Substitutions in an antibody Fv designed against a rhodanese domain-containing protein

The target was a rhodanese domain-containing protein from Gammaproteobacteria, with the sequence: MSNFKNISVEEAKELLRADNYLIDIRDKESFSISHVEGALNLSDENIDDFIKNSKKNRPTIIYCYKGISSQKLAHYLSTQGFENAYSVDGGFENWKE

The starting Fv, numbered sequentially along each chain, was: VH: QVQLVESGGGLVQPGGSLRLSCAASGFTLDDYDESWVRQAPGKGLEWVSAINPFNGRTYYADSVKGRFTISRDNSKNTLYLQMNSLRAEDTAVYYCAREEKLRVLSHQLHVWGQGTLVTVSS VL: QSALTQPASVSGSPGQSITISCTGTSSDVRYLDYVSWYQQHPGKAPKLMIYGVSKRPSGVSNRFSGSKSGNTASLTISGLQAGDEADYYCSSNPYDSLPYVFGTGTKVEIK

Predicted starting complex, target first:
Amino acid sequence: MSNFKNISVEEAKELLRADNYLIDIRDKESFSISHVEGALNLSDENIDDFIKNSKKNRPTIIYCYKGISSQKLAHYLSTQGFENAYSVDGGFENWKE
Amino acid sequence: QVQLVESGGGLVQPGGSLRLSCAASGFTLDDYDESWVRQAPGKGLEWVSAINPFNGRTYYADSVKGRFTISRDNSKNTLYLQMNSLRAEDTAVYYCAREEKLRVLSHQLHVWGQGTLVTVSS
Amino acid sequence: QSALTQPASVSGSPGQSITISCTGTSSDVRYLDYVSWYQQHPGKAPKLMIYGVSKRPSGVSNRFSGSKSGNTASLTISGLQAGDEADYYCSSNPYDSLPYVFGTGTKVEIK
Repeated sequence: MSNFKNISVEEAKELLRADNYLIDIRDKESFSISHVEGALNLSDENIDDFIKNSKKNRPTIIYCYKGISSQKLAHYLSTQGFENAYSVDGGFENWKE
Repeated sequence: QVQLVESGGGLVQPGGSLRLSCAASGFTLDDYDESWVRQAPGKGLEWVSAINPFNGRTYYADSVKGRFTISRDNSKNTLYLQMNSLRAEDTAVYYCAREEKLRVLSHQLHVWGQGTLVTVSS
Repeated sequence: QSALTQPASVSGSPGQSITISCTGTSSDVRYLDYVSWYQQHPGKAPKLMIYGVSKRPSGVSNRFSGSKSGNTASLTISGLQAGDEADYYCSSNPYDSLPYVFGTGTKVEIK
């Protein structure tokens, strides 16, 4: 069973105050124009390396454009041993207030 | 063999209700995103609704929001679409469809049922 | 409501190649995210032919190929055969989200 959670932008910002991985799965161009500070742009090109090299007990916060696709990655990471995977409701659209 | 089979279509008057069923075999519904897609006679495809298998969140096209409810019964491996307050423009063949296994780039409807016809007419 | 425009029909002779276009209503190229193509014969359910712009599911002939440039995605069918005569729909998930947005559909005719 997946153990990922849906969280608000406010909850995500609180998690960012401590150790974390912050993941942006939007396309490269959108990421280069604007993204949350400290985010890693993740795609099919680098996801396997990320999974291989990451500490699985570290909170992993994932956002996309509107919060739909980040749920899929959060679930996928939970099946790969990540203990605390989070999907941000509303995505970058809500974050850039 | 992986299969989806719709049932429950028929003739209904405007304002009426129908519940469509989509029986899955060869896989479990709680591992995949599922959608309902409809096609009015002689027209194109229109996405109607989806349900997330892991958190149960539901999504609807604006044209059906508030009138249709997607659900599933994992013990029966069956997806449902409850359609209320039906209108003539809801007349269509209704398909259930399944995405491929969940991953970040899985936006395709890979498995489709045969469809069931809903006719809304006086 | 469809926001992806396709030609109403495209025709070709057996053995020829044809291309079906799928154009978004906006210049924002992210409107054409996760483009897929579906084939539908009369009275049958759609069948996925291309996903992720250019990827083919297992069992789909390599005569079918997809591409995207700017705000237009394309499906190319090479070596046209009688069995390719069908309606073809593109779809996208703008901004990597829901809903699926389907194109207006193209009837492919073999002359």

All structures and effects on binding were computed, so they are plausible estimates rather than measurements.

The first mutant carried heavy-chain E99D, which shortened a CDR-H3 glutamate that formed a salt bridge with target K72. It was inferior to the starting design by the score and was not kept. The aspartate still paired with K72, so the contacts did not explain the difference, although the longer glutamate may have reached the lysine with better geometry.

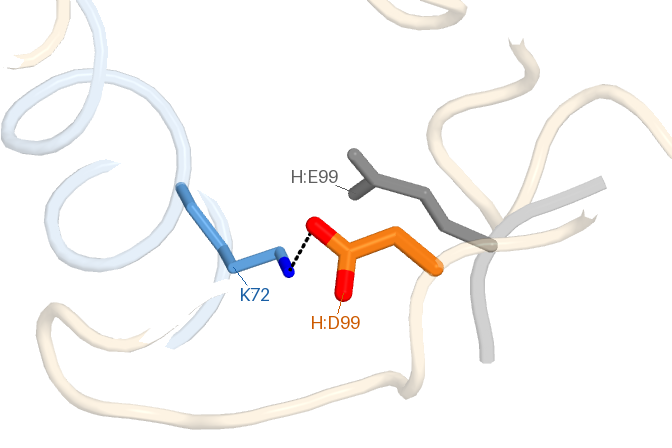
Heavy-chain E99D beside target K72, with the old side chain in gray, the new one in orange and the target in blue. Dashes in these pictures mark polar contacts in a single prediction; the text follows the consensus of the predictions, so the two can differ.

Light-chain D33F replaced a CDR-L1 aspartate that only grazed target Y65. The calculation favored this mutant, which became the best design so far. The phenylalanine lay against target D27 and Y65, and heavy-chain L105 gained contact with target L73. A nonpolar side chain probably covered the tyrosine ring better, and removing a negative charge near D27 may also have helped.

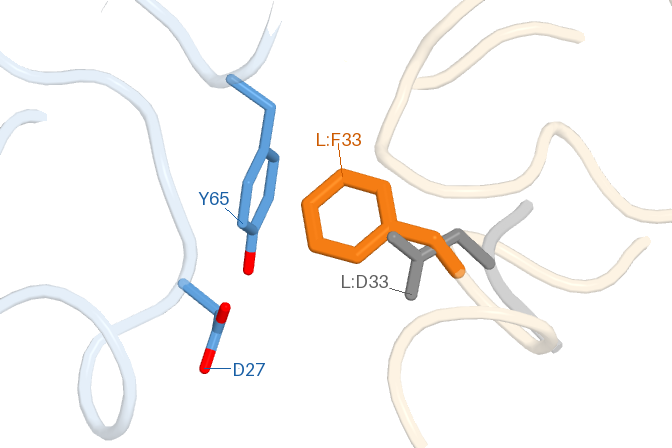
Light-chain D33F with target D27 and Y65.

On that background, heavy-chain Y59R altered a CDR-H2 tyrosine that rested on target I68 and hydrogen-bonded to target Q71. The predicted loss was large. The arginine scarcely reached I68, and the binder shifted on the target. New contacts appeared, including a salt bridge from heavy-chain D33 to target K72, but heavy-chain N55 and R57 lost their hold on target N6, and R57 parted from target D89. A flexible, charged side chain apparently could not replace the ring in keeping this loop seated.

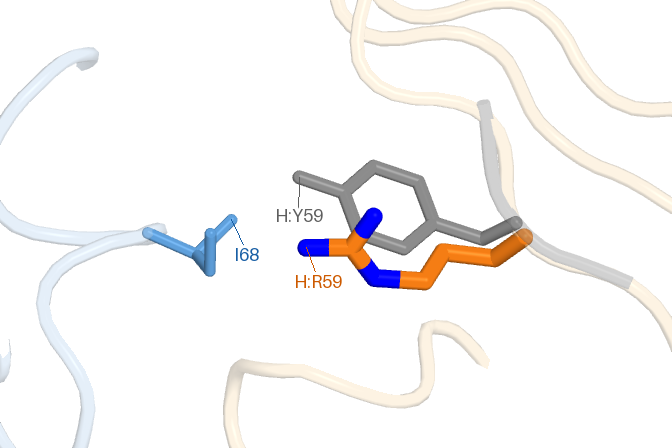
Heavy-chain Y59R near target I68, with the earlier binder superimposed on the new pose.

Heavy-chain R57Y exchanged the CDR-H2 arginine that lay against target N6 and formed the salt bridge with target D89. This mutant was expected to be a much weaker binder than the best design so far. The tyrosine found no stable contact, and heavy-chain Y59 lost its hydrogen bond to target Q71. The charge pair probably both attracted the target and steadied the neighboring residues.

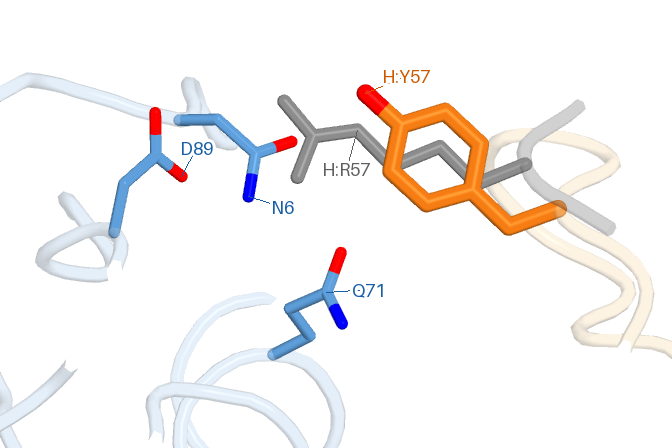
Heavy-chain R57Y with target N6, Q71 and D89.

In CDR-H3, heavy-chain R103L removed an arginine that paired with target D48 and leaned on target Y76. The score was essentially unchanged, and the arginine was retained. Leucine preserved the Y76 contact without the salt bridge, while heavy-chain L105 lost contact with target L73. This suggested that the charge pair contributed little net benefit in this background.

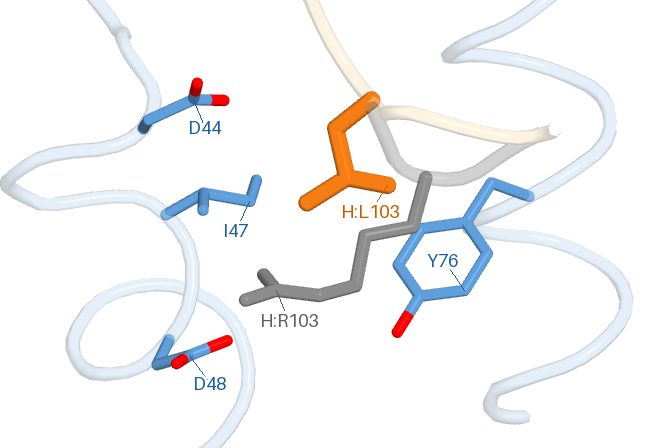
Heavy-chain R103L with target D44, I47, D48 and Y76.

Heavy-chain F54N put a small amide in place of a CDR-H2 ring that sat against target F4 and H75. The substitution was disfavored by the calculation. Asparagine still touched both residues and added a hydrogen bond to H75, while light-chain Y95 lost contact with target K66. The new bond presumably did not compensate for the smaller nonpolar surface facing these aromatic side chains.

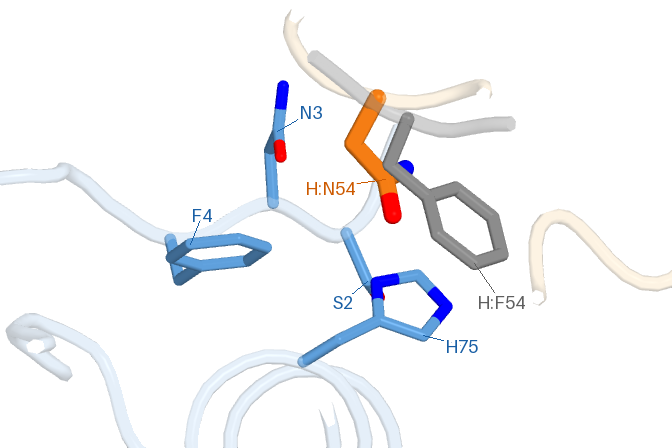
Heavy-chain F54N with target S2, N3, F4 and H75.

Heavy-chain F54Y added a hydroxyl to the same ring beside target F4 and H75. It was predicted to make little difference and was not adopted. The tyrosine kept both contacts and also reached target K72. Taken with the asparagine result, this pointed to the aromatic ring as the useful feature at this position.

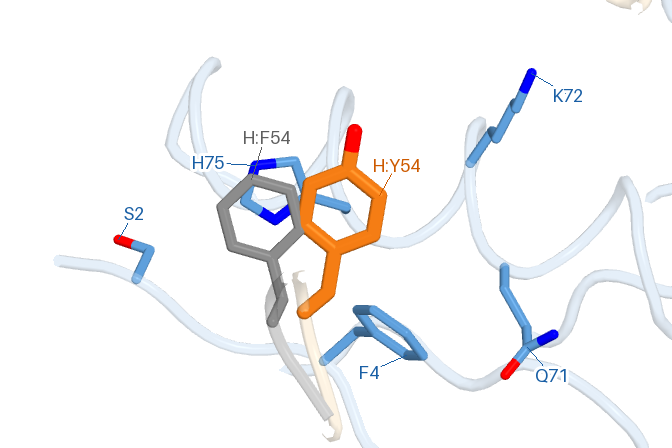
Heavy-chain F54Y with target S2, F4, Q71, K72 and H75.

Light-chain R30K changed a CDR-L1 arginine that lay along target Y65. The result was a predicted loss. Lysine left Y65 and made only marginal contact with target E29. Elsewhere, light-chain D96 gained a hydrogen bond to the backbone of target K66, whereas light-chain Y95 lost contact with that residue. Because the charge was conserved, the flat guanidinium group was probably what made arginine the better partner for the tyrosine ring.

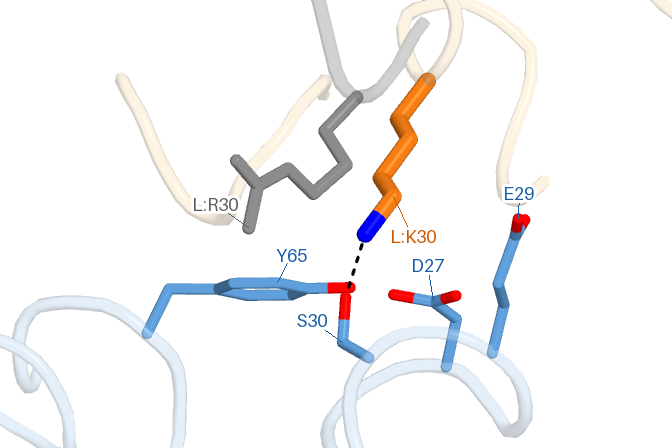
Light-chain R30K with target D27, E29, S30 and Y65.

Heavy-chain R57S placed a small polar residue where arginine had engaged target N6 and D89. This mutant was inferior to the best design so far by the score. Serine made no lasting contact, and the hydrogen bonds from heavy-chain N55 to target N6 and from heavy-chain Y59 to target Q71 disappeared, although light-chain F33 newly touched target R26. With both a large and a small neutral replacement disfavored, the position appeared to need the reach and charge of arginine.

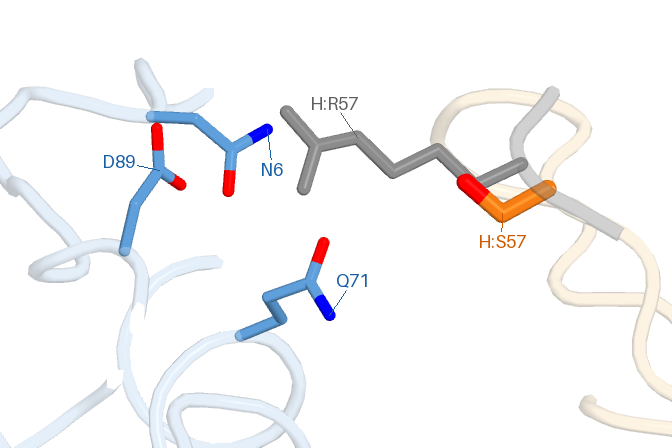
Heavy-chain R57S with target N6, Q71 and D89.

Heavy-chain Y59I introduced a branched aliphatic residue in place of the tyrosine that contacted target I68 and Q71. The calculation strongly disfavored it. No reliable binding arrangement was predicted, so the new contacts could not be assessed. Isoleucine lacks both the ring and the hydroxyl, and hydrophobicity alone seemed insufficient here.

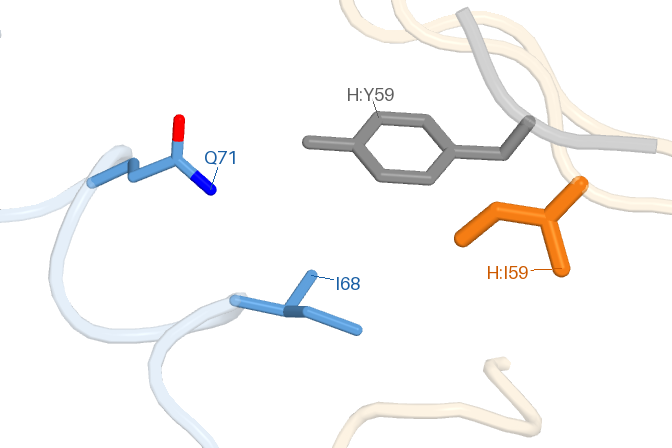
Heavy-chain Y59I with target I68 and Q71.

In CDR-L3, light-chain S97T added a methyl group to a serine that sat against target K66. The substitution was expected to hurt binding. Threonine only brushed target K66 and I68, light-chain Y95 lost its K66 contact, and heavy-chain V104 replaced R103 against target Y76. The branched side chain may have kept CDR-L3 from settling closely on the target.

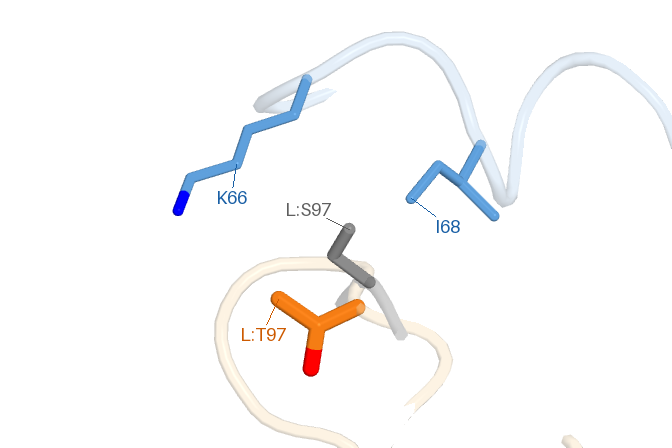
Light-chain S97T with target K66 and I68.

Light-chain F33L changed the phenylalanine introduced earlier, which contacted target D27 and Y65. This mutant was superior by the score and became the best design so far. Leucine kept both partners. In the heavy chain, R103 gained contact with target I47 and V104 with target S43, while L105 left target L73. The site therefore seemed to reward nonpolar bulk without requiring a ring, and the smaller leucine may have allowed a better fit elsewhere.

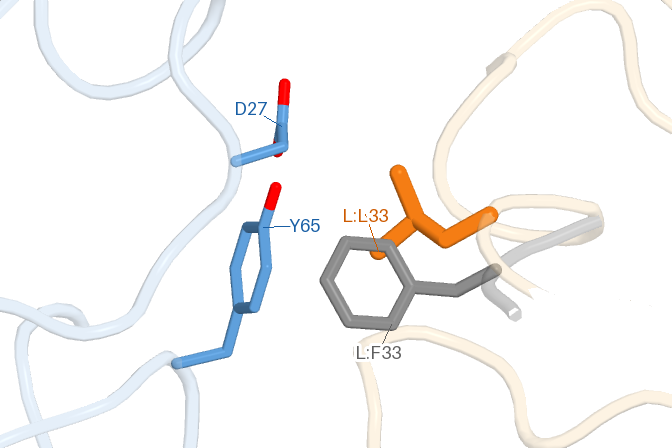
Light-chain F33L with target D27 and Y65.

With that leucine in place, light-chain P99E replaced a CDR-L3 proline that had no consistent contact with the target. A large predicted loss followed. The glutamate did not engage the target either, but other contacts changed: heavy-chain L102 reached target Y76, while heavy-chain R57 left target N6 and heavy-chain Y59 lost its hydrogen bond to target Q71. The effect was probably indirect, with proline helping to maintain the shape of the loop.

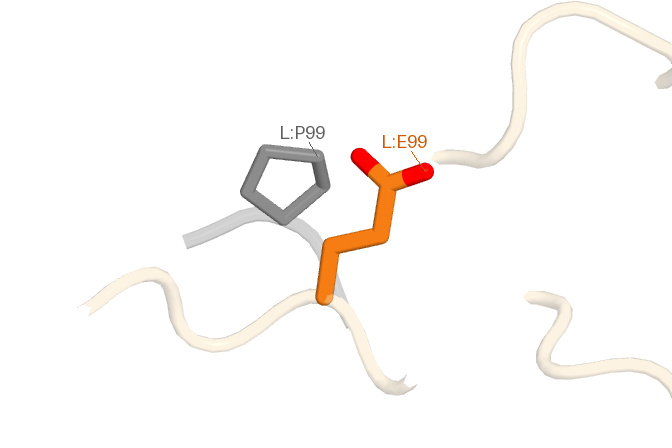
Light-chain P99E, with no target residue close enough to be drawn.

Heavy-chain S106K lengthened a CDR-H3 residue whose link to the target was a backbone hydrogen bond with K72. The mutant was expected to be a stronger binder and was carried forward as the best design so far. The lysine lay against target S69 and K72. Heavy-chain V104 and L105 gained backbone hydrogen bonds to target D44, and V104 also met target I25. These gains apparently outweighed the loss of a salt bridge between light-chain K55 and target D44 and of contact between light-chain S97 and target I68. Beside a target lysine, the side chain's length may have mattered more than its charge.

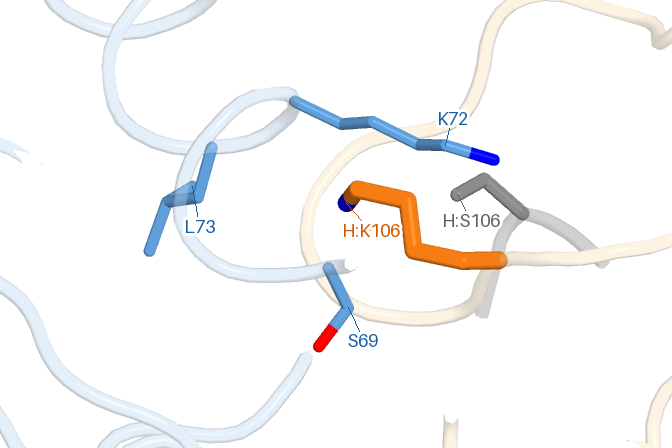
Heavy-chain S106K with target S69, K72 and L73.

Light-chain Y34K altered a CDR-L1 tyrosine that made only glancing contact with target I25. The calculation disfavored the change. Lysine had no stable target partner, and heavy-chain contacts were redistributed: K106 paired with target D44 and L105 met target I25 and S43, but R103 left target I47 and Y76, and V104 left target S43. The tyrosine may have supported the neighboring CDR-H3 more than it bound the target.

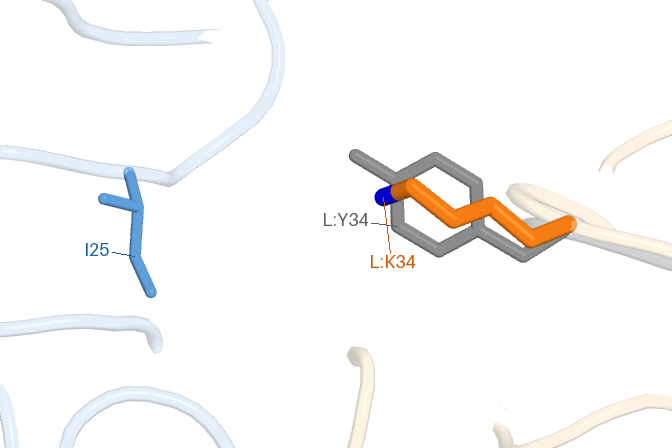
Light-chain Y34K with target I25.

Heavy-chain H110G removed a CDR-H3 side chain that made no persistent target contact. Predicted binding stayed about level, and the histidine was kept. Glycine likewise did not engage the target, consistent with a position that contributed little to the interface.

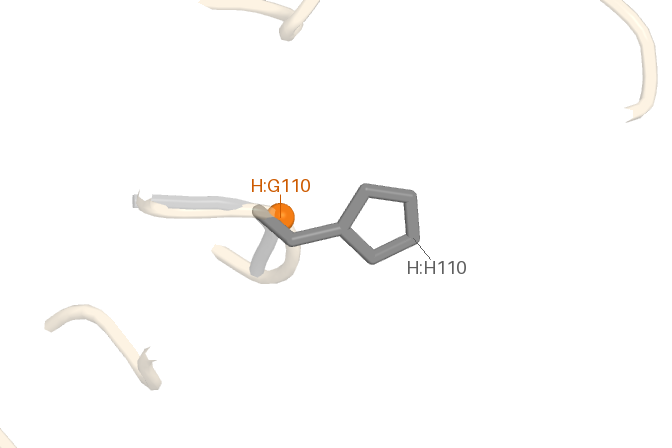
Heavy-chain H110G, with no target residue near enough to be shown.

Light-chain S97P put a proline at the CDR-L3 serine adjoining target K66. This mutant was far inferior by the score. Proline contacted target I68 and S69 instead. In the heavy chain, V104 and L105 lost interactions with target D44, and K106 left target K72. New salt bridges from heavy-chain D33 to target K72 and from heavy-chain K106 to target D44 did not appear to compensate. Like threonine, proline may have imposed a local shape that fitted less well than serine did.

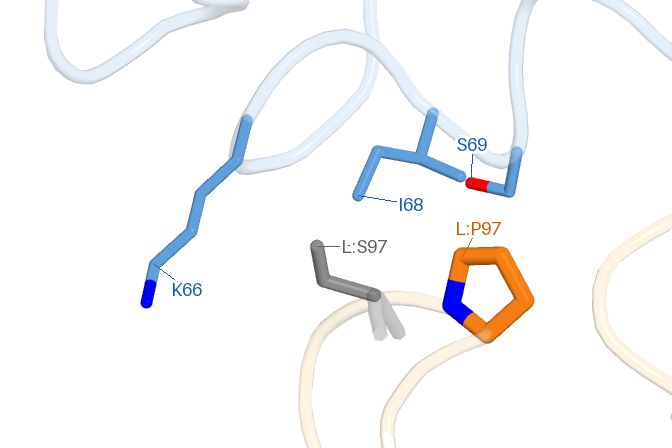
Light-chain S97P with target K66, I68 and S69.

Heavy-chain N55D introduced a negative charge at a CDR-H2 asparagine that hydrogen-bonded to target N6 and Q71. The mutant was expected to be a weaker binder. Aspartate kept both partners and heavy-chain N52 gained a hydrogen bond to Q71, but heavy-chain Y59 lost its own bond to Q71 and heavy-chain R57 left N6. Unlike an amide, a carboxylate can only accept hydrogen bonds, which may have reorganized this network unfavorably.

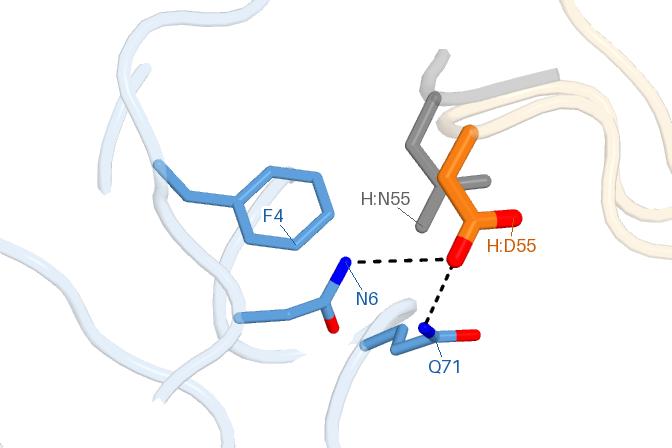
Heavy-chain N55D with target F4, N6 and Q71.

The best design overall was light-chain D33L + heavy-chain S106K, with the leucine reached by way of phenylalanine. It was far superior to the starting design by the score, and its interface was predicted with confidence. Its sequence was: VH: QVQLVESGGGLVQPGGSLRLSCAASGFTLDDYDESWVRQAPGKGLEWVSAINPFNGRTYYADSVKGRFTISRDNSKNTLYLQMNSLRAEDTAVYYCAREEKLRVLKHQLHVWGQGTLVTVSS VL: QSALTQPASVSGSPGQSITISCTGTSSDVRYLLYVSWYQQHPGKAPKLMIYGVSKRPSGVSNRFSGSKSGNTASLTISGLQAGDEADYYCSSNPYDSLPYVFGTGTKVEIK

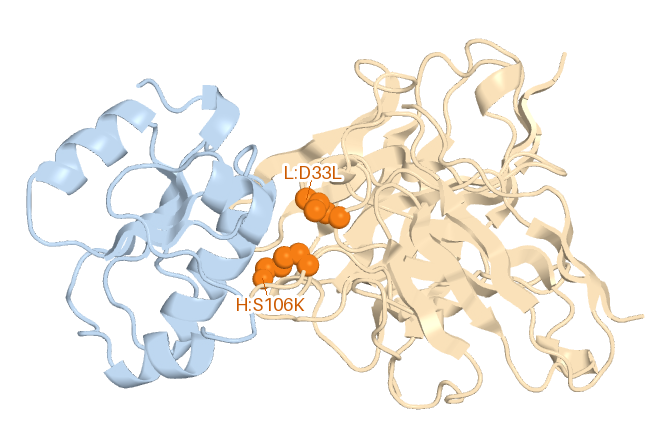
The final complex, with the target in pale blue, the binder in pale orange and the side chains of light-chain D33L + heavy-chain S106K as orange spheres.

Overall, the predictions favored a heavy-chain CDR-H2 with tyrosine at 59 against target I68 and Q71, arginine at 57 paired with target D89, a neutral amide at 55 between target N6 and Q71, and an aromatic ring at 54 beside target H75. In heavy-chain CDR-H3, they preferred glutamate to aspartate at 99 opposite target K72, and lysine to serine at 106 along target S69 and K72, accompanied by backbone hydrogen bonds from positions 104 and 105 to target D44. Heavy-chain 103 tolerated leucine and 110 tolerated glycine in the backgrounds tested.

In the light chain, the predictions favored covering target Y65 with arginine at 30 and a nonpolar residue at 33, where leucine was the best of those tried, and keeping serine at 97 against target K66. They argued against branching or proline at light-chain 97, and against charged replacements for light-chain P99 and Y34, even though those residues made little direct contact. Above all, they disfavored substitutions that loosened the hold of CDR-H2 on target N6, Q71 and D89, even when new contacts formed elsewhere.